How does a small helical protein grip a surface made largely of β-strands? The site on this target, a VOC domain-containing protein from Actinomycetes, mixes nonpolar side chains with scattered charges and exposed backbone groups. A binder has to cover the greasy parts without leaving polar atoms buried and unpaired. Every structure and outcome here comes from a prediction model, so effects on binding are plausible estimates rather than measurements.

The target sequence: MTPPFVFMDLRTADVGASRRFYTELFDWTVADVPAGPAAVPMFVDTDGPWGGFTELAGDDDRRPQWIPYATVTGLEDTTKRAIRLGASIVRPRVDLPVGSVIVIQDPAGATIALWEPAAPSSTS

The starting binder: MNKEMFLLSLAIFLYQVAARDDLVFDSDDLREFFEKIRSIEAKSPEEFREAAFKELSEFLERRRQ

The two are predicted to dock like this:
């Protein structure tokens, strides 16, 4: 039995405060990946990255929270089932070359992202 | 070492960065990037991660041009 969660997005108004809190609480490691003039922080372990940070702007009314990512097979069908079970769409479906994602809220208000990886391709 | 989970996590991370920074990734560029990561020969998980993050950094910088 394999756990479904493969990535965590930490939405925070203060990335520095959050990274200090979690690295001190759990001894988690944050790597800074240079990307031009700025670095992109991510939570990492020996198996690689497992989470990232989304900074909430000062006028952003979204609540700070962790958003787990679960992989799914058949994102369209899973989304239809989620809606039948009472979910609402928080972020509309986005299709990217690396995968497809939709962010939903369960009937009790918890948020989760559903991720379907793109199939590997020998030609692009 | 669990390369499969590493690659999956990188894919989700690239989505997060693309959404945040309004980047568009070409599919051939993504294929080449992941093939480079798969071909990394490292003696330890830490060495693999450092090489992979270097490739990730270079990939992200090219996409800003």
């Amino acid at each position: 039995m394999t756990p479904p969660f493969v990535f965590m997005d930490l939405r925070t108004a203060d990335v520095g405060a959050s990274r200090r809190f979690y690295t001190e609480l759990f001894d988690w490691t944050v790597a800074d990946v240079p990307a031009g003039p700025a670095a992109v922080p991510m939570f990492v372990d020996t198996d690689g990255p497992w989470g990232g940070f989304t900074e909430l702007a000062g006028d952003d009314d979204r609540r700070p929270q962790w958003i787990p990512y679960a992989t799914v097979t058949g994102l369209e069908d899973t989304t239809k089932r989620a809606i039948r079970l009472g979910a609402s769409i928080v972020r509309p479906r986005v299709d990217l070359p690396v995968g497809s994602v939709i962010v939903i809220q369960d009937p009790a208000g918890a948020t989760i992202a559903l991720w379907e990886p793109a199939a590997p391709s020998s030609t692009s | 070492m669990n390369k499969e989970m590493f690659l999956l996590s990188l894919a989700i991370f690239l989505y997060q960065v693309a959404a945040r920074d309004d980047l568009v990734f070409d599919s051939d560029d993504l294929r080449e990037f992941f093939e480079k990561i798969r071909s990394i020969e490292a003696k330890s998980p830490e060495e693999f991660r450092e090489a992979a993050f270097k490739e990730l950094s270079e990939f992200l910088e090219r996409r800003r041009q």

The binder has three helices. The first lies against the target's Val6, Phe7, Tyr69 and Trp115, the second touches Pro97 and Val98, and the third runs along Val33 to Gly36. Each design makes substitutions in the baseline, the best binder so far, and is compared with it.

The first design, p.Leu10Trp with p.Arg31Val, ranks lower. Leu10 in helix 1 rests on the target's Pro49, while Arg31 in helix 2 has no steady partner. The bulky indole may not fit, but the model cannot place this binder reliably, and either substitution could be responsible.

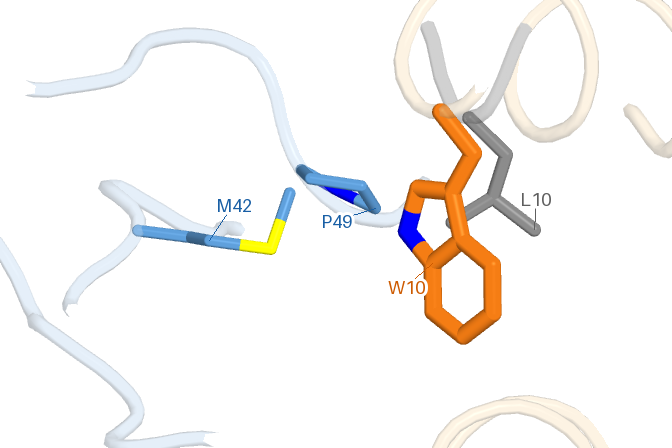
The p.Leu10Trp site near target Met42 and Pro49, with the old side chain gray, the new one orange and target residues blue. Throughout, dashed lines are the polar contacts of just the one model drawn; only those that persist from model to model count as bonds in the text.

Pairing p.Arg49Lys with p.Phe53Asn in helix 3 gives a predicted loss and an uncertain pose. In the baseline, Arg49 hydrogen-bonds to the backbone of target Asp45, and Phe53 covers the target's Ala31, Met42, Val44 and Pro49. A small polar amide is probably a poor cover for that nonpolar patch.

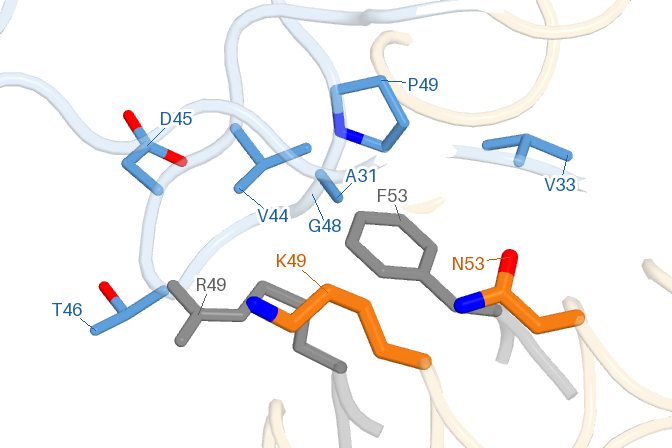
The p.Arg49Lys and p.Phe53Asn sites, with target residues including Ala31, Val44, Asp45 and Pro49.

On its own, p.Leu56Gly ranks lower, with no dependable binding mode. Leu56 in helix 3 leans on target Val33. Glycine removes that side chain and also tends to loosen helices, so both packing and folding may suffer.

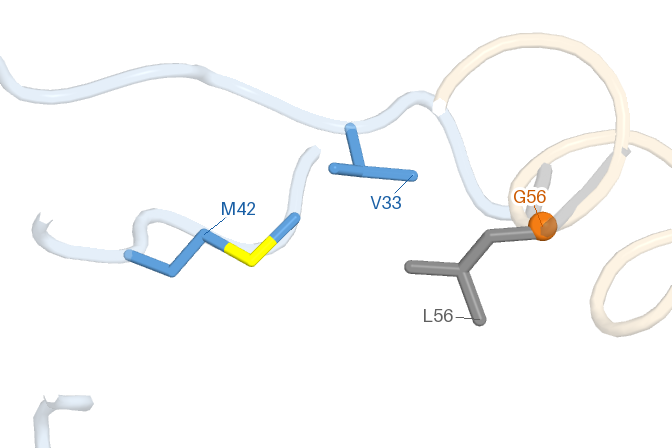
The p.Leu56Gly variant laid onto the earlier pose, beside target Val33 and Met42.

Next come p.Phe6Asn and p.Phe13Trp in helix 1, a predicted loss. Phe6 lies over the target's Asp47, Gly48 and Pro49, and Phe13 sits among its Phe7, Val40 and Met42. With the complex unresolved, we cannot separate losing one ring from enlarging the other.

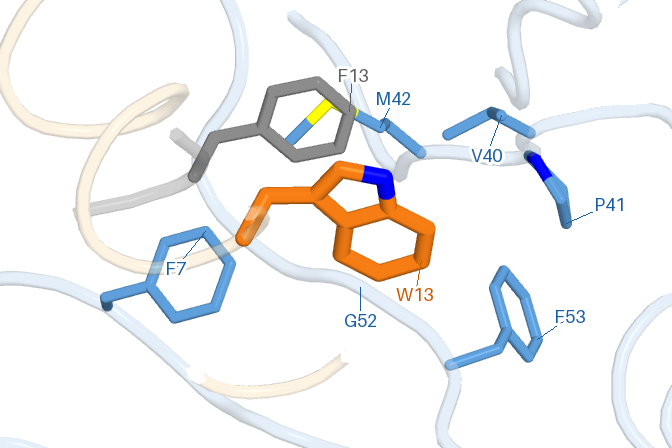
The p.Phe13Trp site, with target residues including Phe7, Val40 and Met42.

The design carrying p.Arg20Gln and p.Arg49Ile ranks higher and becomes the baseline. Arg20 in helix 1 only grazes the target, whereas Gln20 meets target Thr54 and hydrogen-bonds to the backbone of Glu55. Ile49 gives up arginine's backbone bond and merely skims the target's Asp45 to Gly48. The new amide contact is an appealing explanation, although neither substitution is tested alone.

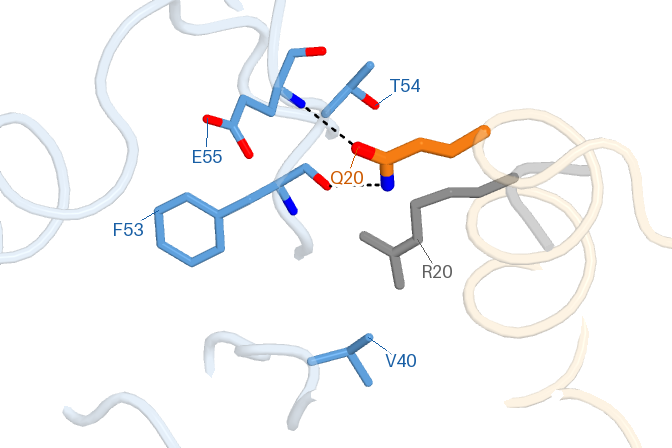
The p.Arg20Gln site with target Val40, Phe53, Thr54 and Glu55.

With p.Ile12Leu and p.Leu56Lys, the predicted loss is large and no trustworthy pose emerges. Ile12 in helix 1 nestles against the target's aromatic Phe7, Tyr69 and Trp115. Leucine changes its shape, while Lys56 would bring a charge next to nonpolar target Val33, arguably the harsher change.

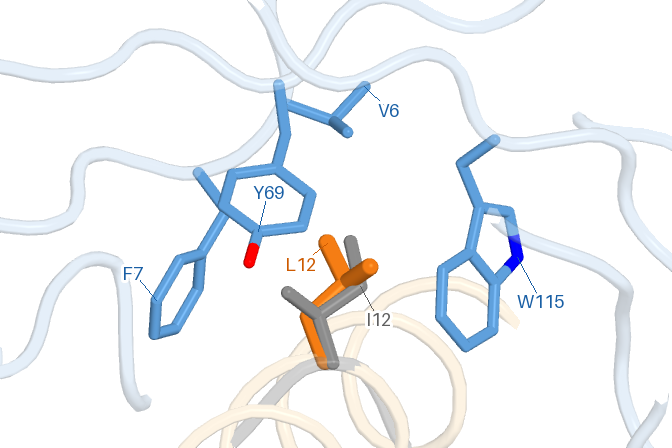
The p.Ile12Leu variant laid onto the earlier pose, with target Val6, Phe7, Tyr69 and Trp115.

Combining p.Phe13Val and p.Ala19Gln leaves the ranking about level, so the baseline stays. Val13 still reaches the target's Phe7 and Met42 but not Val40, and Gln19, like alanine, hardly meets target Arg91. Position 13 apparently can manage with a smaller hydrophobe.

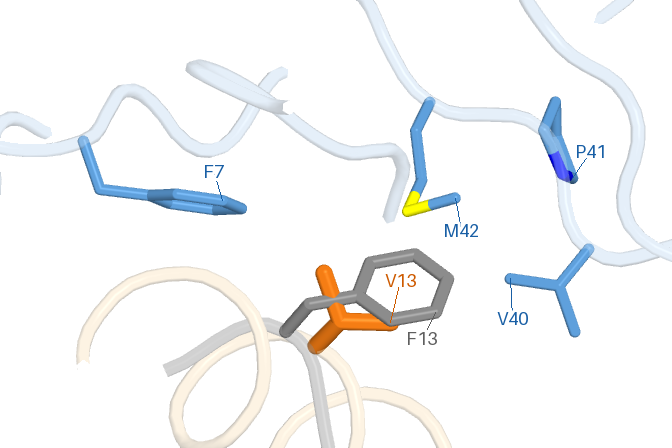
The p.Phe13Val site with target Phe7, Val40, Pro41 and Met42.

A design with p.Met1Phe and p.Leu56Ala ranks far lower and cannot be positioned with confidence. The binder's terminal Met1 touches target Asp47. Alanine favors helices, unlike glycine, so this result hints that Leu56 matters for its reach toward target Val33, though Phe1 may contribute.

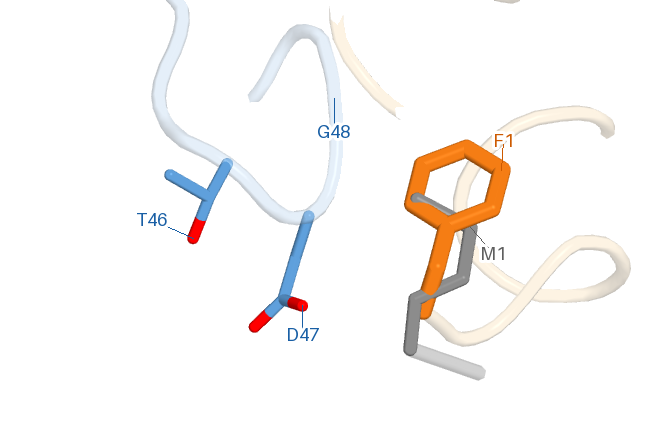
The p.Met1Phe site with target Thr46, Asp47 and Gly48.

For p.Arg38Lys with p.Leu56Phe, the model predicts a large loss and again settles on no clear arrangement. Arg38 in helix 2 has no lasting target contact, and lysine keeps its charge. Suspicion therefore falls on Phe56, whose rigid ring may not fit where leucine does.

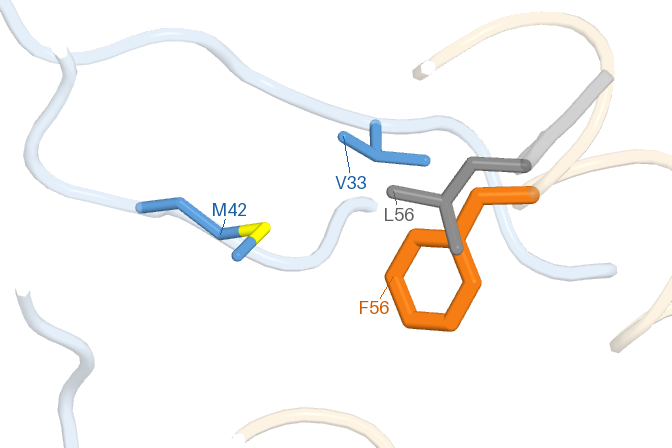
The p.Leu56Phe site with target Val33 and Met42.

Together, p.Tyr15Phe and p.Glu61Thr make little difference, and neither is kept. Phe15 in helix 1 retains tyrosine's contacts with the target's Tyr69, Val94, Val101 and Trp115 and adds Leu96. In helix 3, Glu61 lies along target Pro34 to Gly36, and Thr61 forms a hydrogen bond to the Gly36 backbone. A level result can conceal opposing effects.

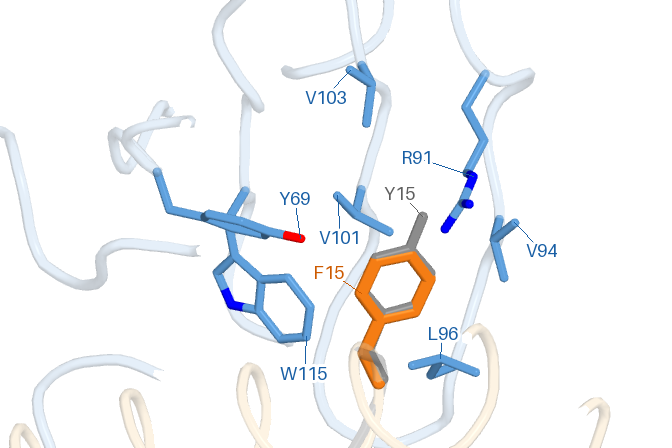
The p.Tyr15Phe site, with target residues including Tyr69, Val94, Leu96, Val101 and Trp115.

The pair p.Leu60Val and p.Glu61Phe ranks far lower, its placement left in doubt. Both original residues touch target Ala35. Valine is shorter and less suited to a helix, and a phenyl ring offers the nearby backbone no hydrogen bond. Either could hurt.

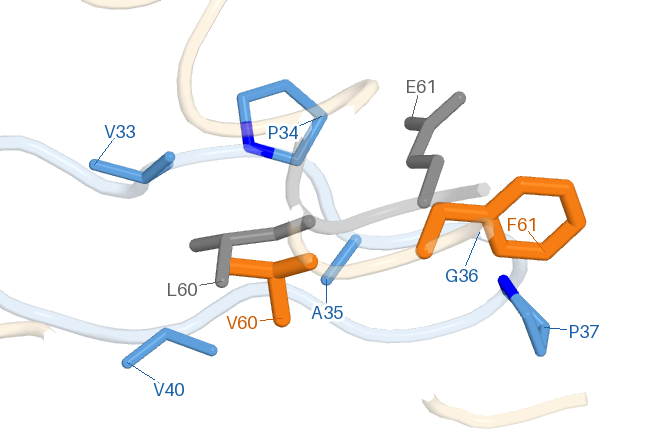
The p.Leu60Val and p.Glu61Phe sites, with target residues including Pro34, Ala35 and Gly36.

Alone, p.Glu61Thr brings a predicted gain and is carried forward. Threonine stays against target Ala35 and Gly36 and adds hydrogen bonds to the backbone of Pro34 and Gly36. Its hydroxyl can donate to backbone carbonyls, as a carboxylate cannot. By comparison, Phe15 seems to have cancelled this benefit earlier, although its contacts do not show why.

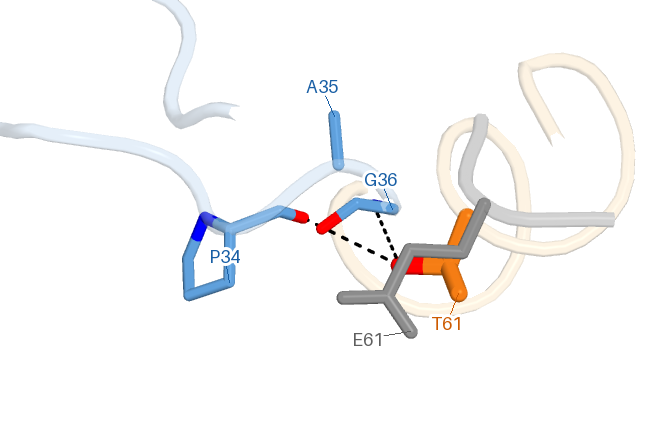
The p.Glu61Thr site with target Pro34, Ala35 and Gly36.

Trying p.Ile12Leu alongside the reversal p.Thr61Glu yields a design that ranks lower. Leu12 touches the same target aromatics as isoleucine, though the binder's Ala11 and Tyr15 slip away from target Trp115. Glu61 forfeits threonine's backbone bonds. That reversal might account for the loss, so leucine's own effect remains unclear.

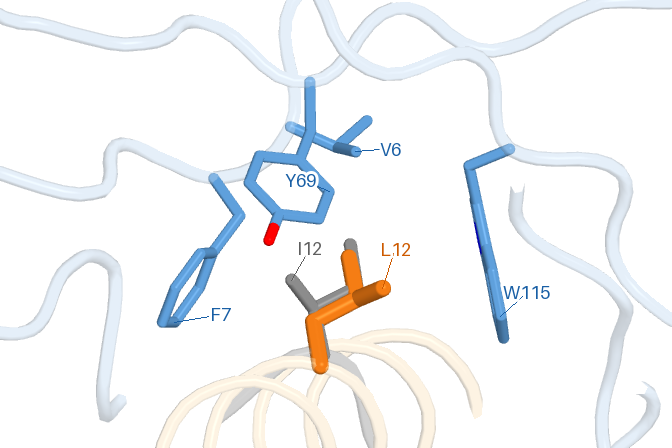
The p.Ile12Leu site with target Val6, Phe7, Tyr69 and Trp115.

The single substitution p.Ser57Ile produces a large predicted loss. Ser57 in helix 3 hydrogen-bonds to the backbone of target Pro34, which isoleucine can only press against. The bond from binder Gln20 to target Glu55 also disappears. A small hydroxyl seems to seat this helix better than added nonpolar bulk.

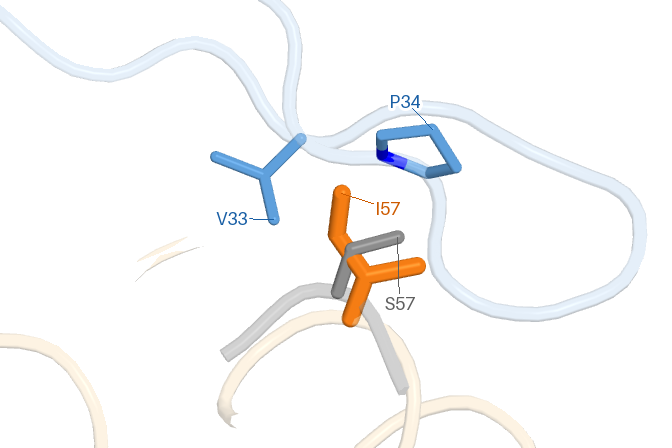
The p.Ser57Ile site with target Val33 and Pro34.

Also tested alone, p.Phe6Arg ranks far lower, with no convincing complex. Phe6 lies on target Gly48 and Pro49, where a flat ring can approach closely. A flexible cation apparently cannot stand in for it, even with target Asp47 nearby.

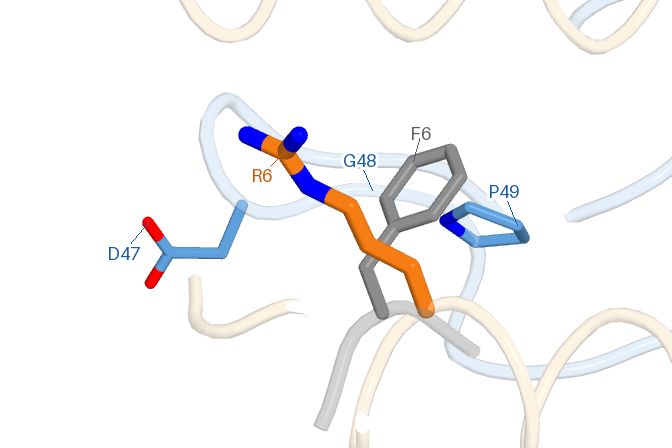
The p.Phe6Arg site with target Asp47, Gly48 and Pro49.

With p.Leu8Gln in helix 1, the design ranks higher and takes over as the baseline. Leucine touches target Val6 and Trp115, while glutamine lies against Trp115 and Pro117 and hydrogen-bonds to Trp115. Binder Ile12 now reaches target Val6, though Ala11 and Tyr15 lose Trp115. The amide probably pays its way because the indole NH offers it a partner.

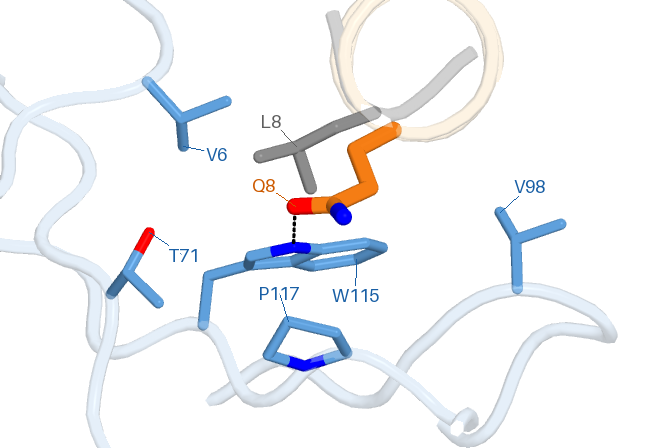
The p.Leu8Gln site, with target residues including Val6, Trp115 and Pro117.

Introducing p.Phe6Trp and p.Gln16Trp leads to a large predicted loss. Trp6 keeps phenylalanine's contacts and bonds to the backbone of target Thr46. Gln16 in helix 1 bonds to target Thr54 and the Phe53 backbone; Trp16 instead bonds to Asp9 and spreads across Phe7, Val40, Gly52 and Phe53. These richer contacts do not explain the result. The rings may shift the helix, since binder Ser9 and Gln20 each lose a bond to target backbone.

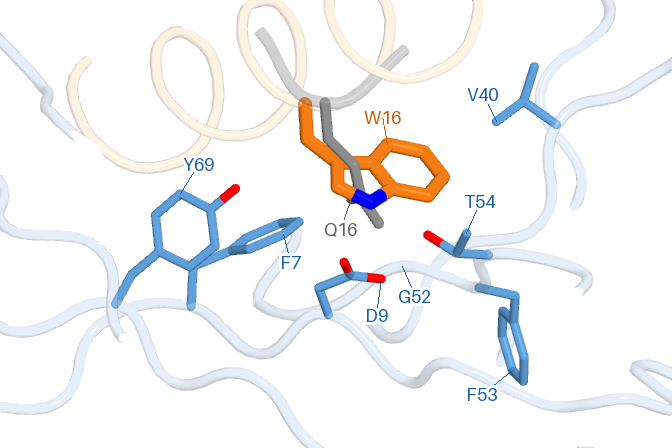
The p.Gln16Trp site, with target residues including Phe7, Asp9, Val40, Phe53 and Thr54.

The combination of p.Ser9Lys and p.Gln16Val ranks higher and is adopted. Lys9 in helix 1 trades serine's backbone bonds for packing against target Val6 and Pro49, presumably through its long carbon chain. Val16 drops glutamine's bonds and simply touches target Asp9. Elsewhere, binder Leu7 reaches target Val98, and Tyr15 reaches Val103. Helix 1 may be settling more snugly, but the credit cannot be divided.

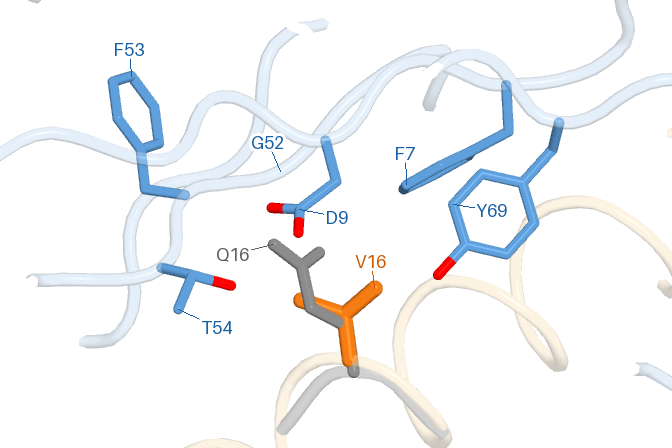
The p.Gln16Val site, with target residues including Asp9, Phe53 and Thr54.

This last baseline is the best design overall, ranking far higher than the start with a confidently predicted interface. It carries p.Leu8Gln, p.Ser9Lys, p.Gln16Val, p.Arg20Gln, p.Arg49Ile and p.Glu61Thr.

Its sequence: MNKEMFLQKLAIFLYVVAAQDDLVFDSDDLREFFEKIRSIEAKSPEEFIEAAFKELSEFLTRRRQ

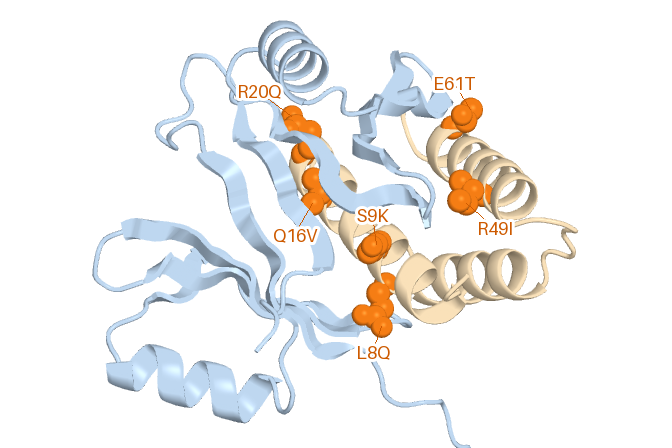
The whole final complex, with the target pale blue, the binder pale orange and side chains that differ from the start as orange spheres.

For this target, the predictions favor nonpolar packing supported by well-placed neutral hydrogen-bonding groups. On binder helix 1, keep Phe6 over target Gly48 and Pro49, Ile12 against the target's aromatic cluster, and a hydrophobe at 13. Tyr15 appears preferable to phenylalanine, and in the final model it hydrogen-bonds to target Arg91. Glutamine at 8 suits target Trp115. Gln20, Lys9 and Val16 are also favored, though only on evidence from paired substitutions.

On binder helix 3, the predictions favor leucine at 56 against target Val33, with small hydroxyl side chains at 57 and 61 bonding to the target backbone from Pro34 to Gly36. Phe53 and Leu60 are worth retaining on less direct evidence. They argue against arginine at 6, isoleucine at 57 and every replacement tried at 56, and more tentatively against crowding helix 1 with tryptophan, even where it adds contacts.